# Questions at a binding surface: a nanobody against a MoaD/ThiS family protein

A tyrosine, a pair of lysines and a run of greasy side chains mark the surface studied here. They belong to a MoaD/ThiS family protein from a Thermoprotei archaeon, and the binder is a nanobody. Every structure and every verdict below comes from computation; nothing was measured at the bench.

Target sequence: MKVNVYFYGVLKKFAGYSHIEVEVEENTSIKKLVRAVIKKINKADFAERFYDRNRDFVKPDIVVLINDKDINLLEGEKTIIKEGNKIVFIPSIHGG

Starting nanobody: EVQLVESGGGLVQAGGSLRLSCVASGIIVEDHLLAWYRQPPGNERDWVATIAGDMIVYADSVKGRFTVSRDNAKNTLYLQMNSLEPEDTATYYCWDNKNRIWGQGTLVTVSS

This is the structural model for those sequences.
């Protein structure tokens, strides 16, 4: 299935794209999507700003939205994404 | 102690406008990622817009109709809502991402 991923702030700069389309398996969690995004972008400075190895997820300061809903109001990193979902990553202003 | 206090909600006719305020204390609004959310009656809280520094991001449903701004001297975040529709009826909340703090909310009712 395909989902649309949008980057803002410094993430947009490091990714080199404002948005990408990512193909993933059905019943994929947002956590697994994050791993797929890192692999698709394949840039060390992007991964350094985006990914927290200790959490195996995004840095704590990054807002994650699925179809305009914050994952913290859903099932967190276990939230299942669906075909055509809009995924948005917004970093804080202290992104380094 | 961090507090966010929303105001400016009320009853408005479809096509009308309202301006909401979120007055912050315990933080400097310019330095934080802040957001507006809304909770329609009987529904879950939905994201409306986020502001971080000079970056402002809007939900698709409000883009072109709503505008976020801030007044750093008053430590206040604003939501200007134009071309209001009945589906915009909700309690609107201010959110500080760093401290994970909600305001008390302000009710907006858009009548047809």
């Amino acid at each position: 299935m395909k989902v649309n991923v949008y980057f803002y702030g410094v993430l947009k700069k490091f990714a080199g794209y404002s948005h990408i389309e990512v193909e993933v398996e059905e019943n994929t969690s947002i956590k697994k999507l994050v791993r797929a995004v890192i692999k698709k972008i394949n840039k060390a400075d992007f991964a350094e700003r985006f990914y927290d190895r200790n959490r195996d997820f995004v840095k704590p300061d990054i807002v994650v939205l699925i179809n305009d809903k914050d994952i913290n109001l859903l099932e967190g990193e276990k939230t299942i994404i669906k075909e055509g979902n809009k995924i948005v990553f917004i970093p804080s202003i202290h992104g380094g | 102690e961090v507090q966010l206090v929303e105001s400016g909600g009320g009853l408005v006719q479809a096509g009308g406008s309202l301006r909401l305020s979120c007055v912050a204390s315990g933080i400097i609004v310019e330095d934080h990622l802040l957001a507006w959310y809304r909770q329609p009656p009987g529904n879950e809280r939905d994201w409306v817009a986020t502001i971080a520094g000079d970056m402002i991001v809007y939900a698709d449903s409000v883009k072109g109709r709503f505008t976020v701004s801030r007044d750093n001297a008053k430590n206040t975040l604003y939501l200007q809502m134009n071309s209001l529709e009945p589906e915009d009826t909700a309690t609107y909340y201010c959110w500080d991402n760093k401290n994970r703090i909600w305001g008390q909310g302000t009710l907006v009712t858009v009548s047809s």

Residues are numbered sequentially along each chain. In the starting model, the target's Y8 meets the binder's M55 and V57, both in CDR2, while T50 and V57 rest against the target's I90. L33 in CDR1 covers V63 and S92. Binder acids face target lysines: D46 pairs with K69, and D60 with K86. Each trial applies its swaps to the reference, meaning the best design so far.

## Trial 1: A52Y and R100N

What happens when A52, a small CDR2 residue near the target's P91 and I93, becomes a large aromatic, while R100 in CDR3, near P60 and N72, loses its charge?

Result: The pair is predicted to be strongly deleterious, and the reference stays. The model no longer places the binder reliably, so there are no new contacts to compare. Tyrosine's bulk may be too much for position 52, though R100N could share the blame.

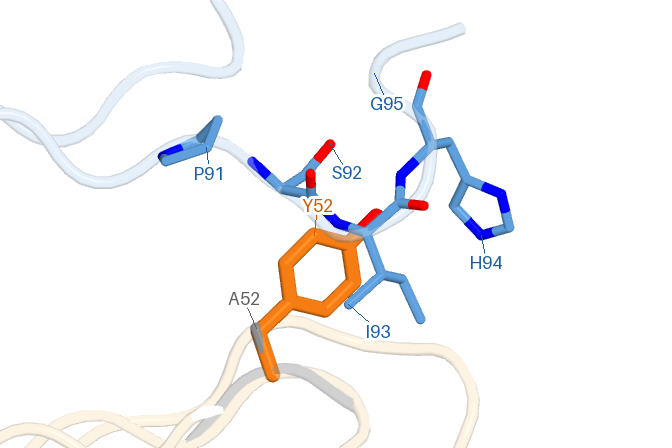
A52Y laid onto the earlier design's pose, with the old side chain gray, the new one orange and target residues P91, S92, I93, H94 and G95 blue. Throughout, dashed lines are the polar contacts of just the one model drawn; a bond that most other predictions lack is treated as absent in the text.

## Trial 2: T50I and A52I

Can CDR2 take more grease? T50 touches the target's I90, and A52 lies near P91 and I93; both become isoleucine.

Result: A large predicted loss; the reference is unchanged. Again no dependable placement emerges, so the contacts cannot explain the drop. One possibility is that the added bulk fits poorly, but the two swaps are not separated.

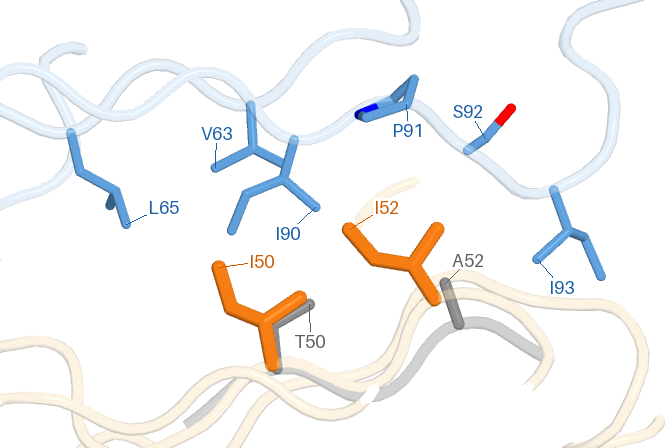
T50I and A52I laid onto the earlier design's pose, near target residues V63, L65, I90, P91, S92 and I93.

## Trial 3: A52T

What if A52 gains only a small side chain with a hydroxyl?

Result: This swap is predicted to be beneficial, and the design carrying T52 becomes the reference. Where alanine made only slight contact, T52's side chain hydrogen-bonds to the backbone of the target's I93 and rests against that residue. The likely reason is that threonine adds polarity with little bulk. L33 also gains a backbone hydrogen bond with G96, while D31 loses one to H94.

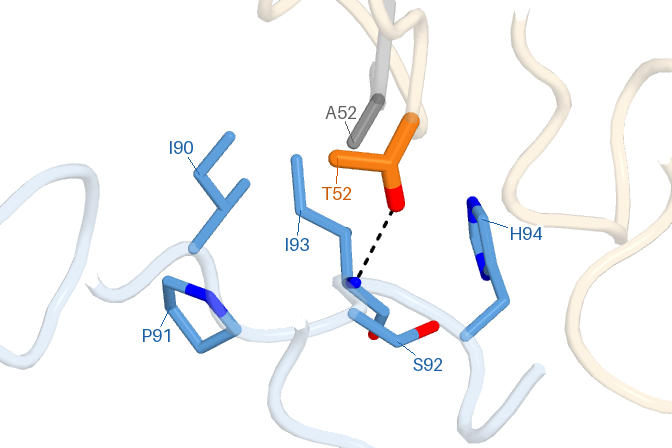
A52T beside target residues I90, P91, S92, I93 and H94.

## Trial 4: V57I and N97H

Position 57 in CDR2 already touches Y8 and I90; isoleucine makes it slightly larger. N97 in CDR3 sits lightly near P60, V63 and G96. What does histidine do there?

Result: The double swap ranks higher and becomes the reference. I57 keeps valine's partners, whereas H97's side chain hydrogen-bonds to the backbone of P60 and covers D61 and V63. R100 also reaches P60's backbone. The new contacts at 97 plausibly help, but the trial cannot divide the gain between the swaps.

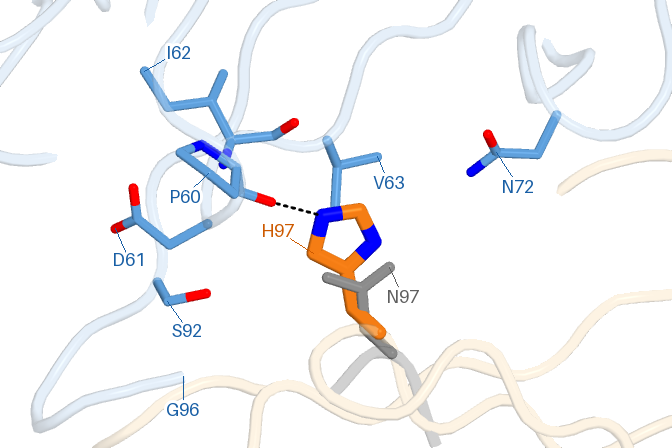
N97H beside target residues P60, D61, I62, V63, N72, S92 and G96.

## Trial 5: D31E and W95H

Do residues at the fringe matter? D31 in CDR1 lies near the target's H94, and W95 in CDR3 near D70 and N72. The first keeps its negative charge; the second trades a large aromatic for a smaller one.

Result: A predicted gain, so both swaps join the reference. Yet neither new side chain holds a steady contact with the target. The contacts do not explain the improvement, and its source remains open.

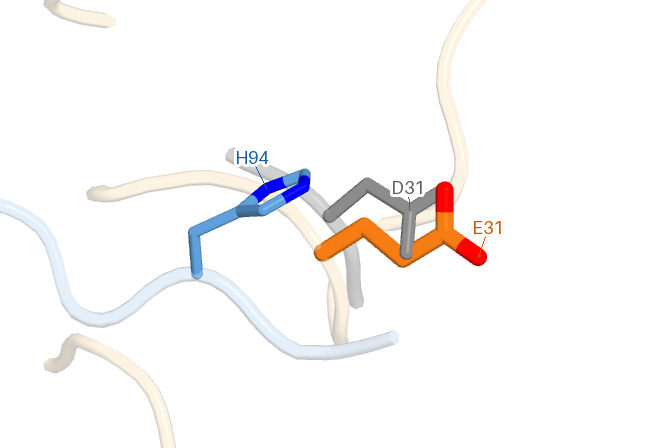
D31E beside target residue H94.

## Trial 6: L33W and T52N

Could a broader CDR1 side chain cover more surface? L33 rests on V63 and S92; tryptophan replaces it, while T52 becomes asparagine.

Result: The modelled interaction gets much weaker, and the reference holds. W33 does spread onto D61 and I62, and N52 hydrogen-bonds to the backbone of P91 and I93. But E44 loses its salt bridge with K69, T50 leaves I90 and M55 leaves Y8. Tryptophan's size may disturb these neighbors; the pairing leaves that unproven.

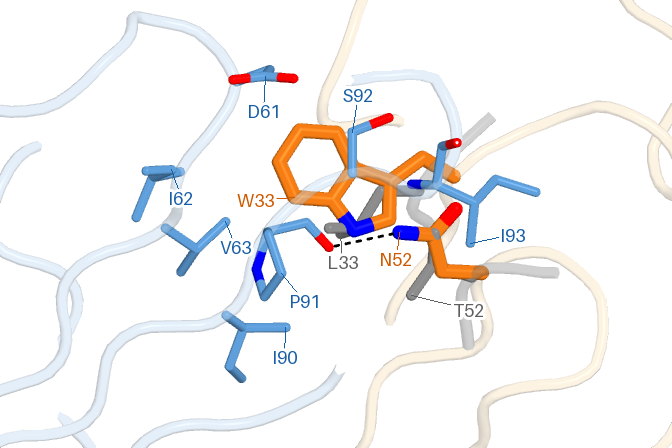
L33W and T52N beside target residues D61, I62, V63, I90, P91, S92 and I93.

## Trial 7: I57V and H97Q

Is the exact side chain important if its partners stay the same? I57 returns to valine, and H97 becomes glutamine, which is polar but not aromatic.

Result: The pair ranks lower and is not kept. Both positions retain their listed partners, including the hydrogen bond to P60's backbone. The differences lie elsewhere: E44 loses its salt bridge with K69, and W47 its backbone hydrogen bond with D68. Losing that charge pair may contribute.

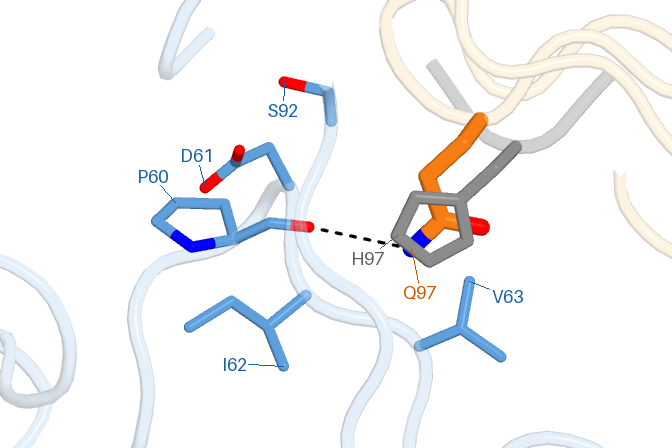
H97Q beside target residues P60, D61, I62, V63 and S92.

## Trial 8: L33I and T52L

How much does shape count at 33, and polarity at 52? Leucine becomes its isomer isoleucine, and threonine becomes leucine.

Result: This is predicted to be severely deleterious; the reference remains. The binder's placement becomes unreliable, leaving no contacts to read. Leucine cannot supply T52's side-chain hydrogen bond to I93, which may be part of the problem.

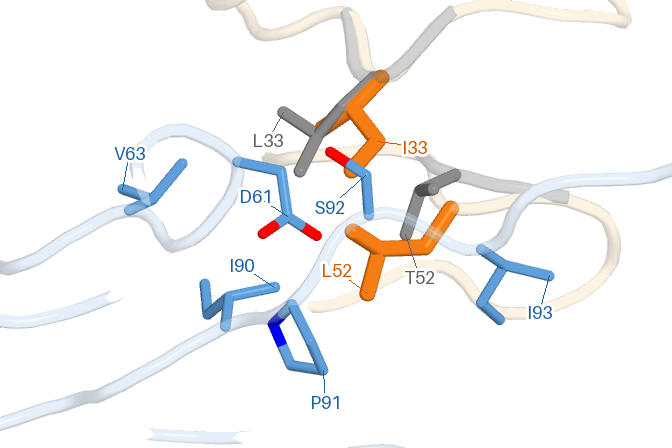
L33I and T52L laid onto the earlier design's pose, near target residues D61, V63, I90, P91, S92 and I93.

## Trial 9: I57L and H97R

Would a long, positive side chain serve better at 97, near the target's D61? Arginine goes in there, with leucine at 57.

Result: The design is predicted to bind more weakly, so it is set aside. R97 hydrogen-bonds to the backbone of both P60 and I62 but gives up its packing against D61. L57 still meets Y8 and I90. As with the glutamine variant, the E44–K69 salt bridge disappears, a plausible cost.

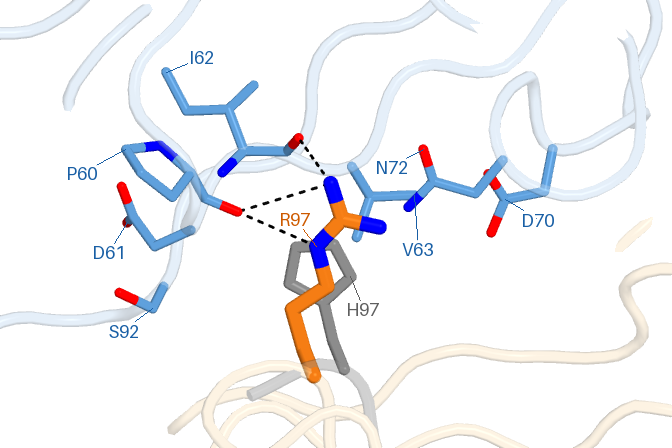
H97R beside target residues P60, D61, I62, V63, D70, N72 and S92.

## Trial 10: T52S and A59S

Is the hydroxyl at 52 enough without threonine's methyl group? Serine tests this, alongside a second serine at A59, a CDR2 residue at the edge of D68.

Result: The change is predicted to be neutral, and the reference is retained. S52 keeps the hydrogen bond to I93's backbone but loses the packing, while position 59 hardly changes. Keeping the hydroxyl may be what preserves the ranking.

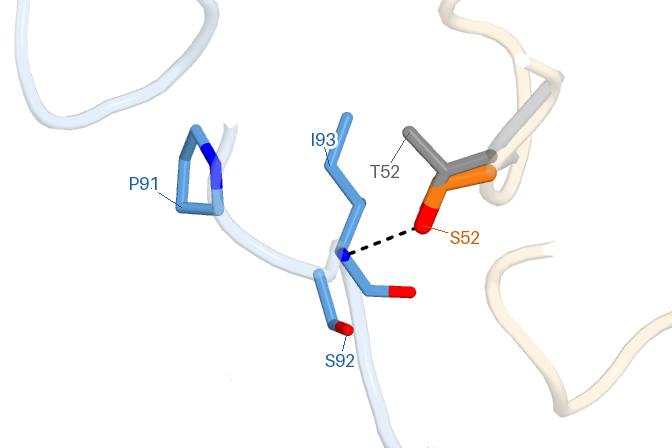
T52S beside target residues P91, S92 and I93.

## Trial 11: G53M and H97W

What if both CDR2 and CDR3 gain bulk? G53, close to I93, becomes methionine, and H97 becomes tryptophan.

Result: A large predicted loss, with no change of reference. W97 covers D61, I62, V63 and S92 and hydrogen-bonds to D70. Meanwhile T52 loses both its hydrogen bond and its packing at I93, and R100 lets go of P60. The extra bulk may displace these contacts, though from which position is unclear.

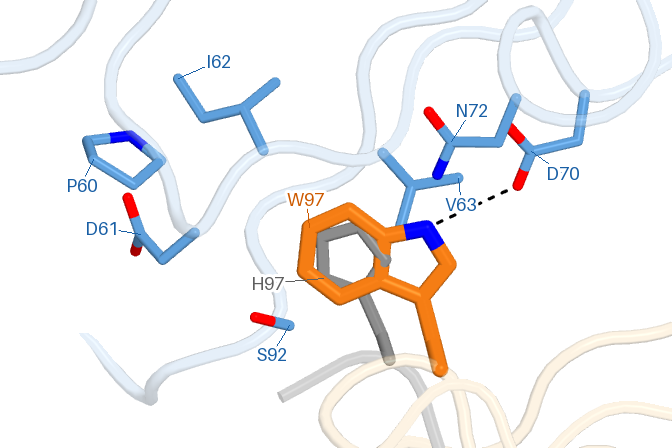
H97W beside target residues P60, D61, I62, V63, D70, N72 and S92.

## Trial 12: G53D and I57L

Can an acid at 53 find a partner on the target, with leucine at 57?

Result: The modelled interaction gets weaker, and the reference stands. D53 does hydrogen-bond to H94 and touch I93, but T52 loses its own contacts with I93. L57 keeps Y8 and I90. The new bond may simply not repay the lost ones.

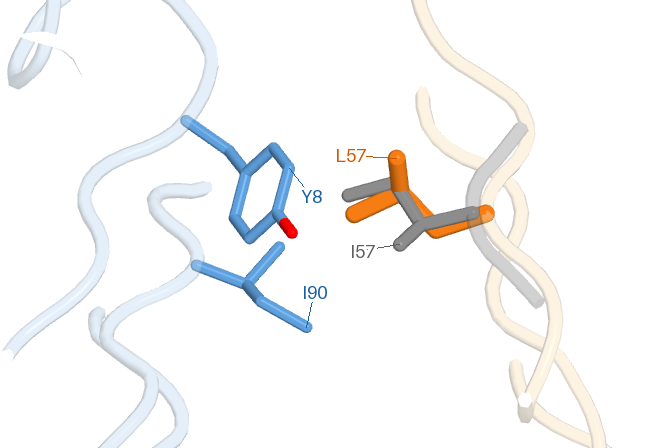
I57L beside target residues Y8 and I90.

## Trial 13: M55N and R100I

M55 covers Y8, G9 and I93, and R100 hydrogen-bonds to P60's backbone. What if the greasy residue turns polar and the charged one greasy?

Result: The pair ranks far lower and is dropped. Neither replacement keeps a steady target contact, and T52 no longer rests on I93. Each swap removes the chemistry its position was using, a likely reason for the loss.

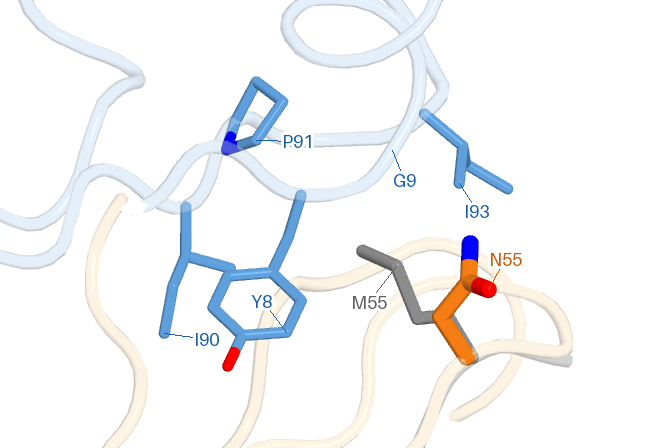
M55N beside target residues Y8, G9, I90, P91 and I93.

## Trial 14: L33R and I57S

Can polar side chains replace two greasy ones, at 33 in CDR1 and 57 in CDR2?

Result: Strongly deleterious, according to the prediction; the reference is kept. The binder settles in a different pose, where R33 reaches P60 but lies near the target's R55, and S57 hydrogen-bonds to the backbone of D61 and S92. Like charges repel, which may hurt, but the shifted pose prevents a simple residue-by-residue account.

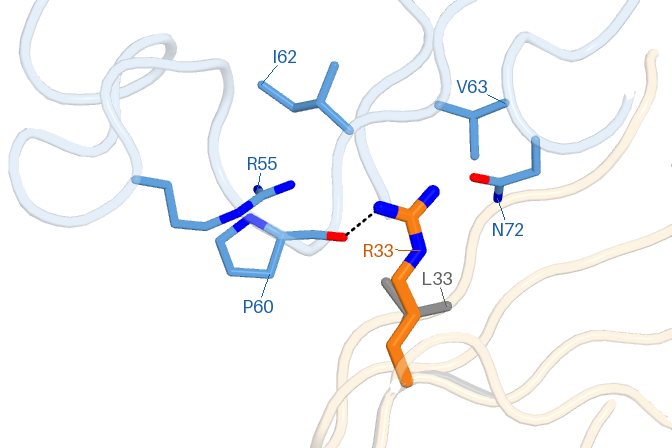
L33R, with the old binder laid onto the new pose, near target residues R55, P60, I62, V63 and N72.

## Trial 15: G53N and R100L

What follows if G53 gains a polar side chain and R100 a greasy one?

Result: A predicted loss, and the reference is unchanged. N53 packs against I93, yet T52 gives up its contacts there. L100 only grazes N72 and cannot make arginine's side-chain hydrogen bond to P60, a reasonable partial explanation.

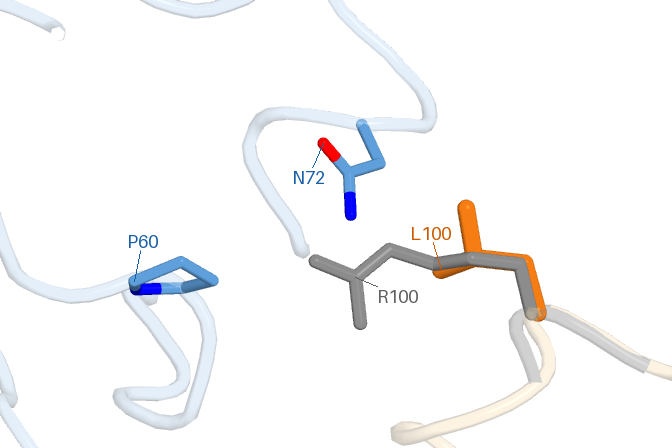
R100L beside target residues P60 and N72.

## Trial 16: I57S and H97P

What if 57 becomes small and polar while 97 becomes proline?

Result: The swaps are predicted to be highly deleterious, so the reference stays put. No trustworthy placement remains to compare. Proline has no side-chain group to hydrogen-bond with P60, and serine offers less greasy surface to Y8 and I90; either could matter.

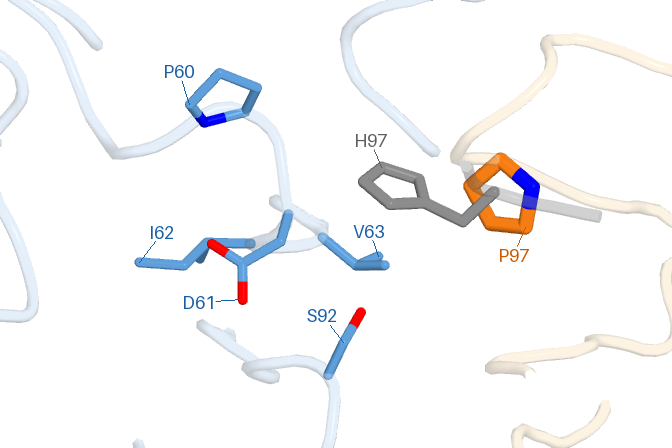
H97P laid onto the earlier design's pose, near target residues P60, D61, I62, V63 and S92.

## What does this target want from a binder?

The best design overall is the reference set in trial 5, carrying D31E, A52T, V57I, W95H and N97H. It ranks far above the start.

Final nanobody: EVQLVESGGGLVQAGGSLRLSCVASGIIVEEHLLAWYRQPPGNERDWVATITGDMIIYADSVKGRFTVSRDNAKNTLYLQMNSLEPEDTATYYCHDHKNRIWGQGTLVTVSS

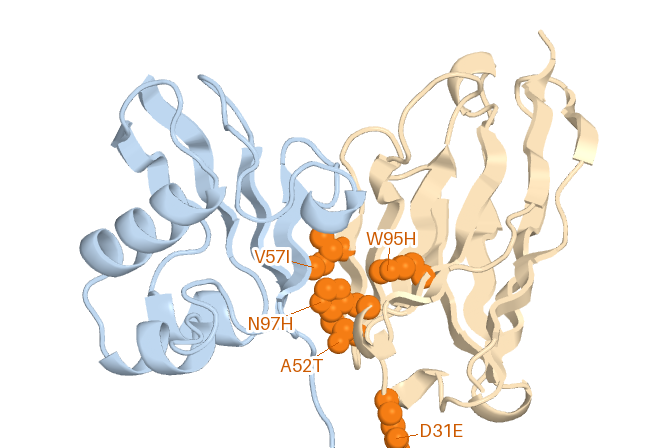
The whole final complex, with the target pale blue, the binder pale orange and the side chains that differ from the start shown as orange spheres.

The predictions favor a small hydroxyl side chain at 52, facing I93: threonine ranks above alanine, and serine holds level. Tyrosine, isoleucine, leucine and asparagine all appear in losing pairs. At 53, glycine is the safer choice; methionine, aspartate and asparagine each coincide with T52 losing its hydrogen bond to I93.

Greasy residues suit 33, 55 and 57, which cover V63, Y8 and I90. Leucine at 33 outranks the pairs containing tryptophan, isoleucine or arginine, so greasiness alone may not suffice. Isoleucine at 57 is favored, but valine, leucine and serine were tried there only alongside other swaps.

Near P60, histidine at 97 and arginine at 100 both supply side-chain hydrogen bonds. Glutamine and arginine at 97 keep such a bond yet still rank lower in their pairs, so contact alone does not guarantee a gain. Acids at 44, 46 and 60 suit the target's K69 and K86, though no trial swaps them directly.

Avoid bulk that costs neighboring contacts, and avoid judging a swap by its new contacts alone. The gain with D31E and W95H is a reminder that some predicted improvements have no visible explanation.